# A nanobody against a bacterial four-helix bundle protein

Target, a bacterial four-helix bundle protein: MTEKELFIKNFKNRTKKFAVDIIALCDSLKESKATPVVTYQLIKSSSSTGANYRAACRARSKSEFFSKICIVVEEADESEYWLEIINDANLSNNKEELSRLTQEANEITKIMAKAKNSTYGK

Starting nanobody, numbered sequentially along the chain: QVQLQESGGGLVQAGGSLRLSCAASGTTISNYIMGWYRQAPGKERELVAGITTDGDSDYADSVKSRFTISRDNAKNTVYLQMNSLKPEDTAVYYCAALKYDDYSFKYWGQGTQVTVSS

In silico complex, binder last:
Amino acid sequence: MTEKELFIKNFKNRTKKFAVDIIALCDSLKESKATPVVTYQLIKSSSSTGANYRAACRARSKSEFFSKICIVVEEADESEYWLEIINDANLSNNKEELSRLTQEANEITKIMAKAKNSTYGK
Amino acid sequence: QVQLQESGGGLVQAGGSLRLSCAASGTTISNYIMGWYRQAPGKERELVAGITTDGDSDYADSVKSRFTISRDNAKNTVYLQMNSLKPEDTAVYYCAALKYDDYSFKYWGQGTQVTVSS
Repeated sequence: MTEKELFIKNFKNRTKKFAVDIIALCDSLKESKATPVVTYQLIKSSSSTGANYRAACRARSKSEFFSKICIVVEEADESEYWLEIINDANLSNNKEELSRLTQEANEITKIMAKAKNSTYGK
Repeated sequence: QVQLQESGGGLVQAGGSLRLSCAASGTTISNYIMGWYRQAPGKERELVAGITTDGDSDYADSVKSRFTISRDNAKNTVYLQMNSLKPEDTAVYYCAALKYDDYSFKYWGQGTQVTVSS
């Protein structure tokens, strides 16, 4: 086993857990006209984050890897946005979990942005 | 900053067991991938066991089924249980923590000597 393989194993699990935790958060949101719309978008983007990371790990070329990682960055960043909307619109009673997941989305974005930027570098 | 301190090394007869501990300070290890490396004289340092943040482990083929890595986030500590030890396991063992934004381990312990006599 290599350090890269260990990181990939960890990050696949981390992005999957992120999506599952988002689903749990969404199930706990206050009822409102906004909640169904935000829930749909957030679950979609958070699930897509992990799915596209898995696809990036199966990439057949550097170009395909870069394309998939760009999508991971975009979907993670979009997930952070919807979490901010949940906060600013006061849709969650679970402020600690909301804050944790918002930070997690930000960290996933940063980690994948670094992977994106290093793909054609050294 | 992050400091890692290994303990539990020593001299043991072939077939014996040792448990290594790695106590961390300066951060919580719950957000780090943790690994155990070893370096025998004249050889390159090799990764022998790793554990993900959520507790999934992986091992080098040479130690698989004999070594078990575990973590206790409450004690901020990582363990390596080494069973059925062989003379070939003689090395300095290092604990390491992997930074999220880097594919290489960033923090290293000082190492603990394990010597397996025949």

All structures and binding effects described here were computed, not observed in experiments.

## Positions across the CDR loops

The first mutant combined Thr52Tyr in CDR2 with Asp101Pro in CDR3 and was predicted to be severely damaging. Thr52 had rested against the target's Lys9 and Asn10, while Asp101 had formed a salt bridge and a backbone hydrogen bond with the target's Lys114. The mutant could not be placed reliably on the target. Tyrosine may have been too bulky, and proline lacks the acidic group, but the two effects could not be separated.

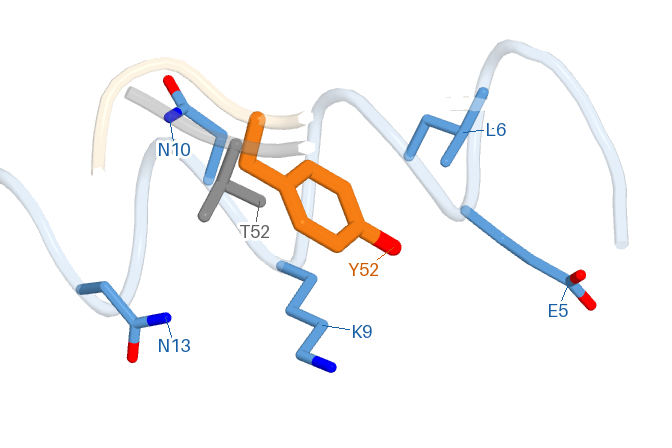
Thr52Tyr near target Leu6, Lys9 and Asn10, with the old side chain in gray, the new one in orange and target residues in blue. The close-ups each come from a single predicted structure, whose polar contacts are dashed; the description keeps to bonds found in a majority of the models.

Tyr59Phe in CDR2, together with Tyr103Pro in CDR3, was computed to be favorable. Position 59 only grazed the target's Met1 with either side chain, and Pro103 lay against the target's Phe7 as tyrosine had. Elsewhere, binder Asp58 gained contact with target Lys9, and binder Lys106 with target Glu3. Proline may have stiffened the loop while retaining a nonpolar contact, although neither substitution was tested alone. Both were carried forward in the best design so far.

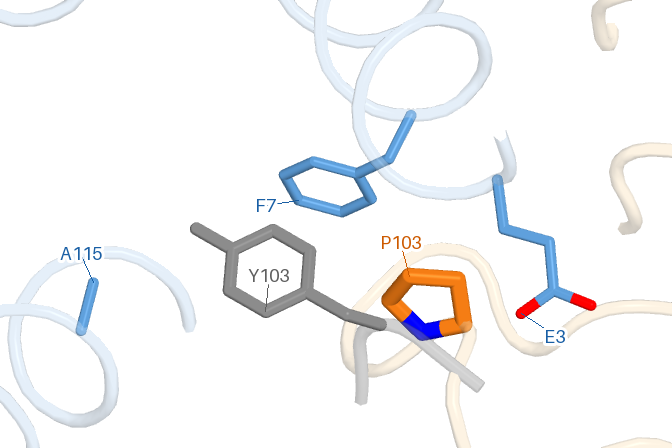
Tyr103Pro with target Glu3, Phe7 and Ala115.

Pairing Ile33Glu in CDR1 with Phe59Asp was expected to hurt badly. Ile33 had sat against the target's Leu6 and Asn10, whereas Phe59 had only brushed its Met1. No dependable binding arrangement emerged. Burying a carboxylate beside a leucine is costly, which makes Glu33 a plausible cause, though Asp59 may have contributed.

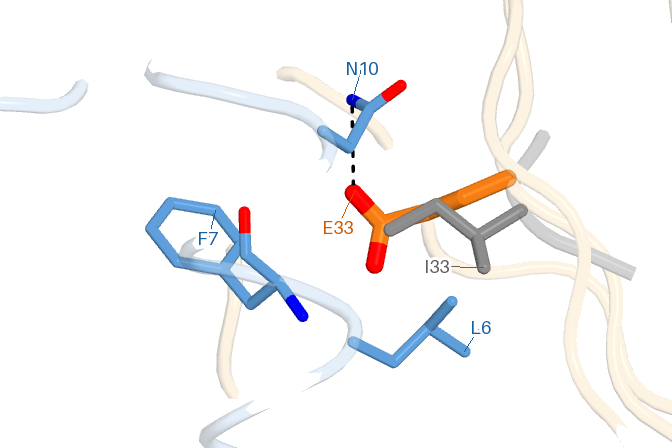
Ile33Glu with target Leu6, Phe7 and Asn10.

## Around the target's Arg14, Lys9 and Glu3

Tyr100Asp in CDR3 was predicted to be tolerated, with no clear gain. The tyrosine had lain against the target's Arg14 and Ile111. Aspartate gave up that packing and formed a salt bridge with Arg14, apparently an even exchange. Tyr100 was retained.

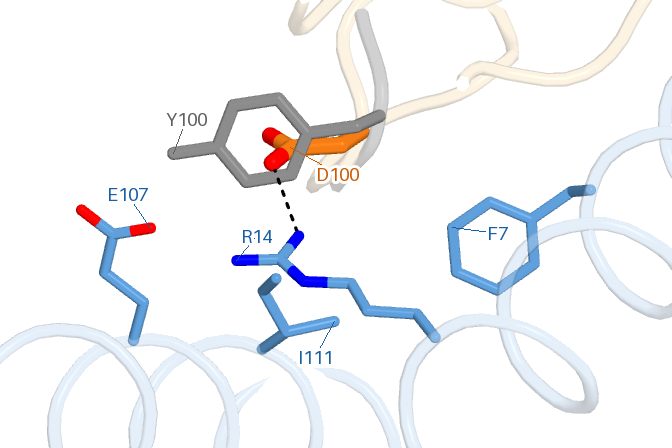
Tyr100Asp with target Arg14, Glu107 and Ile111.

A mutant carrying Asp56Leu in CDR2 and Lys106His in CDR3 was predicted to diminish binding. Asp56 had made a salt bridge with the target's Lys9 and a hydrogen bond with its Asn13, whereas leucine merely leaned on Asn13. His106 replaced lysine's salt bridge to target Glu3 with a hydrogen bond. Binder Asp54 and Asp58 also lost contact with target Asn13 and Lys9, respectively. Weaker charge pairing at either substituted site could have been responsible.

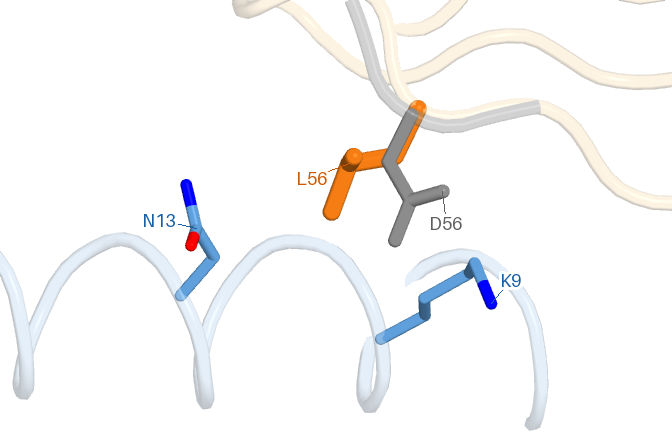
Asp56Leu with target Lys9 and Asn13.

Leu98Met in CDR3 was predicted to be advantageous. In the best design so far, leucine touched the target's Glu3, while methionine reached both Glu3 and Phe7. Binder Phe105 also settled against target Glu3 and Leu6 and made a backbone hydrogen bond to Glu3, as binder Tyr37, Leu47 and Lys106 lost contacts with that glutamate. The flexible, unbranched methionine probably fitted the aromatic surface better and let CDR3 seat more closely. Met98 joined the best design so far.

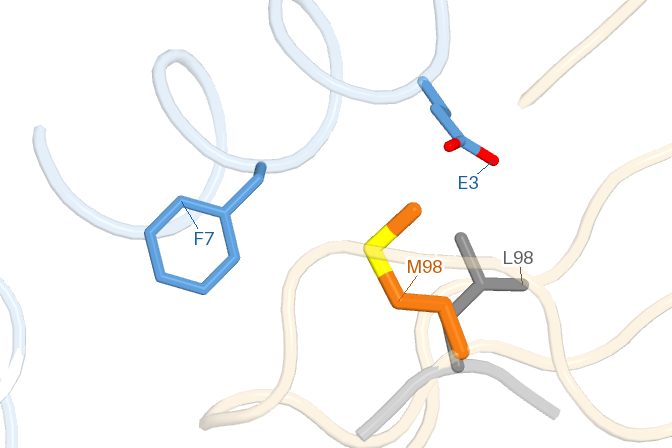
Leu98Met with target Glu3 and Phe7.

## CDR1 and CDR2 along the target's first helix

The adjacent CDR2 substitutions Gly50Ser and Ile51Leu were computed to be strongly unfavorable together. Both original residues had been at the fringe of the target's Leu6, and Gly50 also skimmed its Met1. The mutant had no trustworthy position on the target. Such slight contacts did not explain the result, and the cause may have been the shape or internal packing of CDR2.

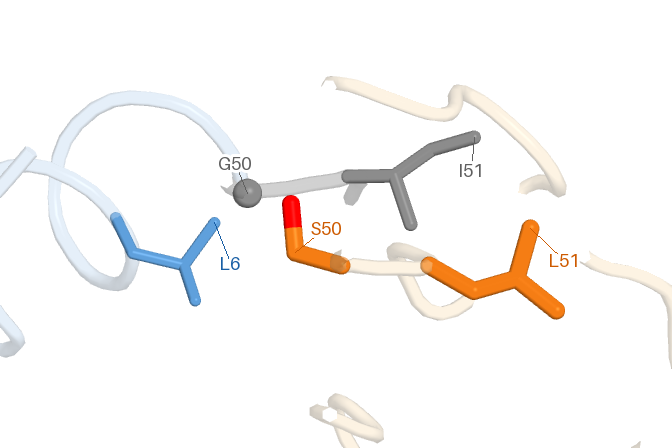
Gly50Ser and Ile51Leu with target Leu6.

Ile33Tyr with Asp56Gln was predicted to diminish binding sharply. Tyr33 kept isoleucine's contacts with the target's Leu6 and Asn10 and added Phe7, but binder Met98 lost its hold on target Glu3 and Phe7. Gln56 preserved the hydrogen bond to target Asn13 while losing the packing and salt bridge with Lys9. The larger ring may have displaced Met98, and the missing charge may have added to the cost.

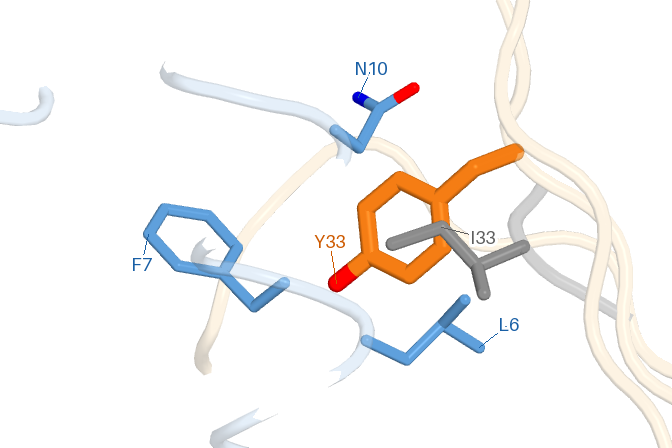
Ile33Tyr with target Leu6, Phe7 and Asn10.

For Asp54Asn in CDR2, the computed effect was neutral. Aspartate had made only glancing contact with the target's Asn10 and Asn13, whereas asparagine rested against Asn13 and hydrogen-bonded to it. Meanwhile, binder Asp56 lost its salt bridge to target Lys9. The gain and loss may have cancelled, and Asp54 stayed.

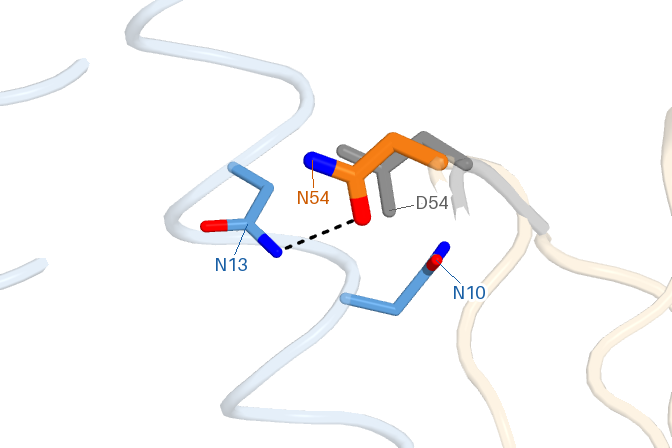
Asp54Asn with target Asn10 and Asn13.

Combining Gly50Tyr with Asp54Arg was expected to hurt greatly. Neither original residue had made more than marginal contact, yet the mutant yielded no credible complex. A tyrosine ring may not have fitted in glycine's space near the target's Leu6, and arginine brought positive charge toward a helix already bearing Lys9 and Arg14. Either could have been decisive.

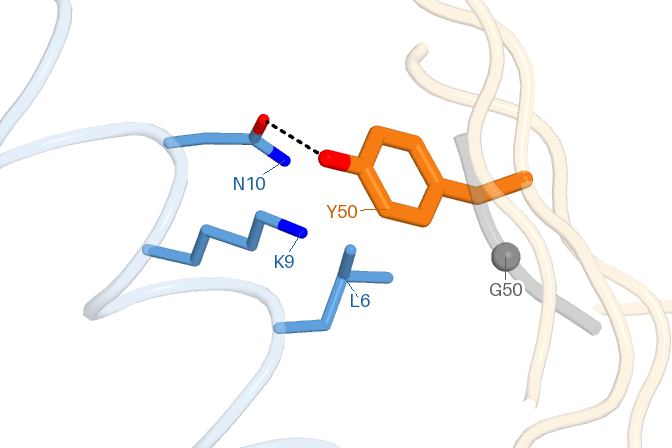
Gly50Tyr with target Leu6, Lys9 and Asn10.

## The CDR3 surface

Tyr100Pro, accompanied by the reversion Pro103Tyr, was predicted to be tolerated and was not carried forward. Tyr100 had covered the target's Arg14 and Ile111 and hydrogen-bonded to its Glu107, whereas proline scarcely reached the surface. Tyr103 kept the contact with target Phe7, added Ala115 and hydrogen-bonded to the backbone of Ile111. Binder Asp101 also regained its backbone hydrogen bond to target Lys114. Gains around position 103 appeared to offset the losses at 100.

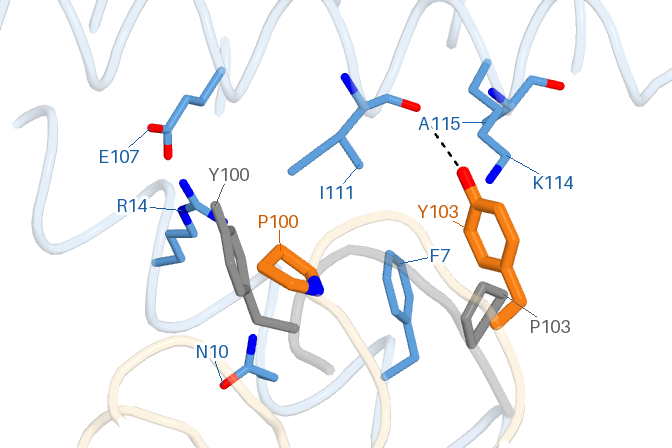
Pro103Tyr and Tyr100Pro with target Phe7, Arg14, Glu107, Ile111 and Ala115.

Phe105Asn was computed to be unfavorable. Phenylalanine had rested on the target's Glu3 and Leu6, with a backbone hydrogen bond to Glu3, but asparagine made no lasting contact. Binder Met98 also lost Glu3, which instead engaged binder Tyr37, Leu47 and Lys106. Those replacements seemed not to compensate for a large nonpolar side chain against Leu6.

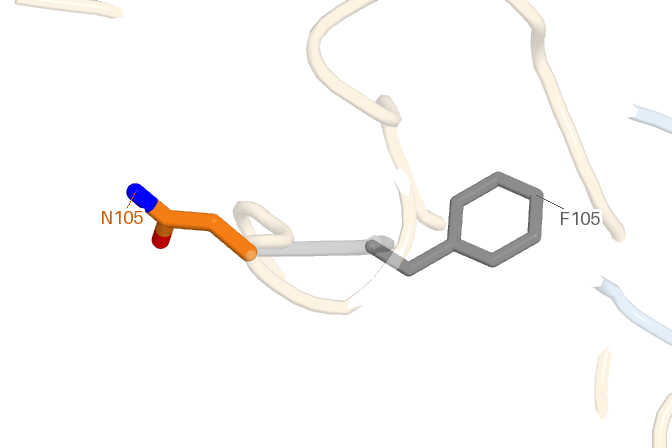
Phe105Asn, with the old binder superimposed on the new pose and no target residue near enough to be drawn.

Tyr100Arg was predicted to boost binding. Arginine gave up tyrosine's contact with the target's Ile111, but in place of the hydrogen bond to target Glu107 it formed salt bridges with Glu104 and Glu107. It still lay against the target's Arg14, despite their like charges. Attraction to the glutamates presumably outweighed that repulsion, whereas pairing with Arg14 through aspartate had brought no net benefit. Arg100 became part of the best design so far.

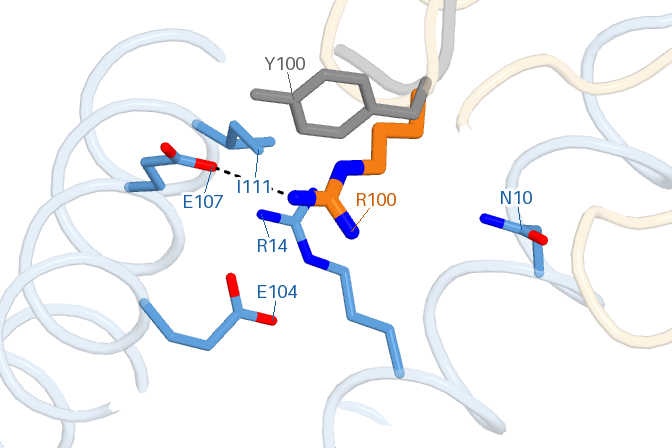
Tyr100Arg with target Arg14, Glu104, Glu107 and Ile111.

## Facing the target's Leu6 to Asn13

The conservative pair Ile33Leu and Phe59Met was expected to hurt. In the best design so far, Ile33 met the target's Phe7 and Asn10, while leucine met Leu6 and Asn10. Position 59 remained marginal to target Met1. Binder Met98 lost target Glu3 and Phe7, and binder Arg100 lost its salt bridge to target Glu104, although binder Asp101 gained one to target Arg14. Altered branching at 33 may have unsettled CDR3, but a role for Met59 could not be excluded.

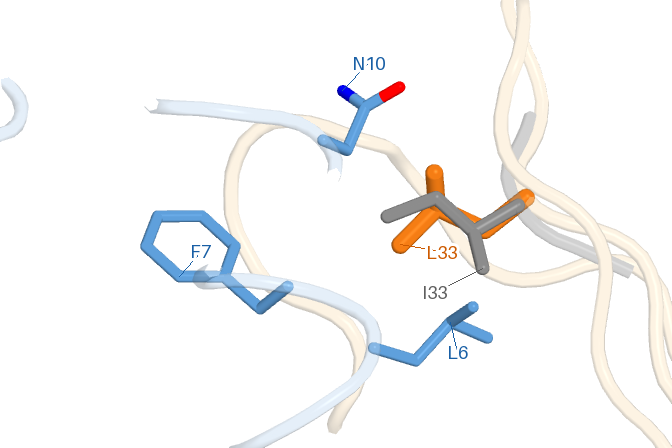
Ile33Leu with target Leu6, Phe7 and Asn10.

On its own, Thr52Pro was predicted to be highly damaging. Threonine had contacted the target's Lys9 and Asn10, and proline kept only Asn10. Binder Asp54 lost its packing and hydrogen bond with target Asn13, although binder Ser57 gained a backbone hydrogen bond to Lys9. Proline lacks both a hydroxyl and a backbone NH, and it probably distorted the CDR2 turn.

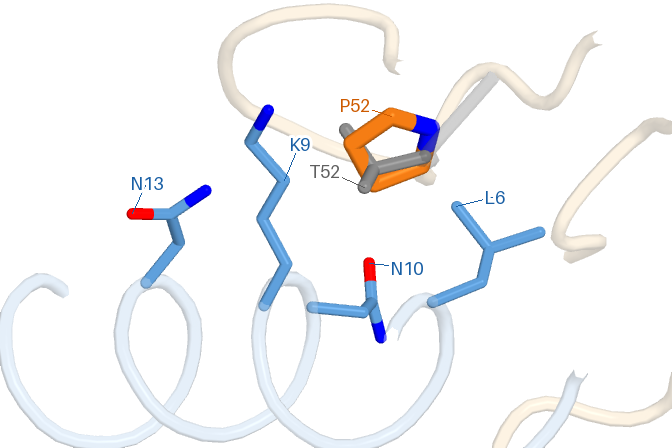
Thr52Pro with target Leu6, Lys9, Asn10 and Asn13.

The charge reversal Asp56Lys was computed to be very unfavorable. Lysine still hydrogen-bonded to the target's Asn13 but no longer touched its Lys9, plausibly because the like charges repelled. Further away, binder Met98 lost target Phe7 and binder Phe105 lost target Glu3, suggesting that the whole nanobody had shifted.

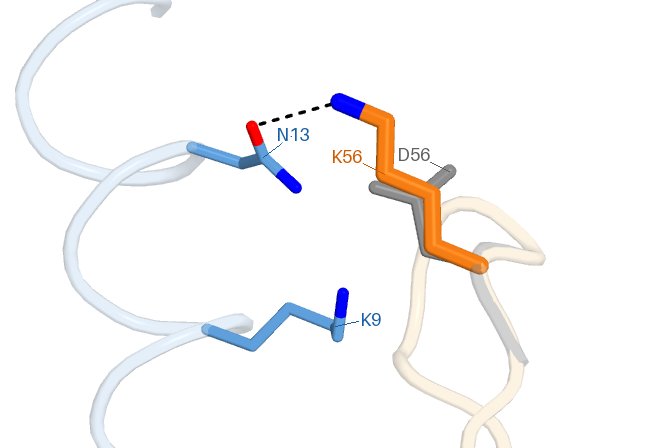
Asp56Lys with target Lys9 and Asn13.

Asp56Gly was predicted to diminish binding, though less severely than lysine had. Glycine lost the hydrogen bond to the target's Asn13 and came only faintly into contact with its Lys9. Since it added neither bulk nor positive charge, the result suggested that aspartate itself contributed to the interface.

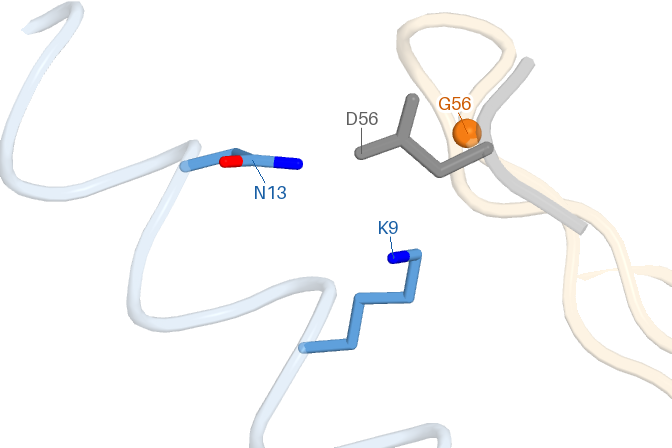
Asp56Gly with target Lys9 and Asn13.

## The complex and the target's preferences

The best design overall carried Tyr59Phe, Leu98Met, Tyr100Arg and Tyr103Pro. It was predicted to bind far better than the starting nanobody, and its interface was modelled with confidence.

Final sequence: QVQLQESGGGLVQAGGSLRLSCAASGTTISNYIMGWYRQAPGKERELVAGITTDGDSDFADSVKSRFTISRDNAKNTVYLQMNSLKPEDTAVYYCAAMKRDDPSFKYWGQGTQVTVSS

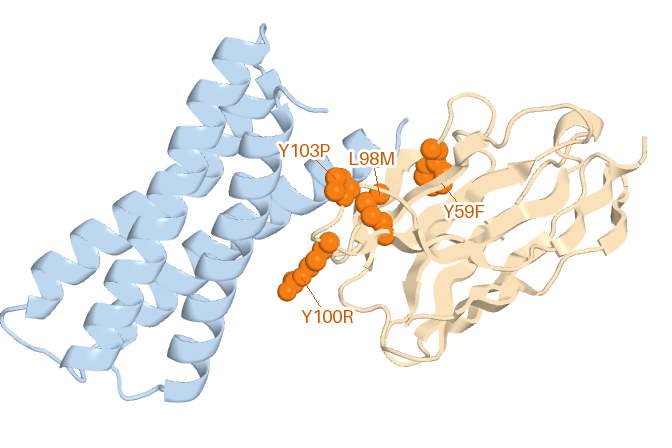
The final complex, with the target in pale blue, the binder in pale orange and the side chains that differ from the start as orange spheres.

The predictions favored nonpolar side chains over the target's Glu3, Leu6 and Phe7: isoleucine at binder position 33, methionine at 98 and phenylalanine at 105. Position 103 met target Phe7 with either proline or tyrosine. At binder position 100, which accepted varied residues, they favored arginine, long enough to reach the target's Glu104 and Glu107.

Along the target's Lys9, Asn10 and Asn13, the predictions favored short polar residues in CDR2: Thr52, aspartate or asparagine at 54, and Asp56. Binder Thr53, never varied, hydrogen-bonded to target Asn10.

The clearest things to avoid, by prediction, were proline at binder position 52, lysine or glycine at 56, and a small polar residue such as asparagine at 105. Mutants that replaced Ile33 or Gly50 were also computed to be unfavorable, but each carried a second substitution, so the case for preserving those residues was less certain.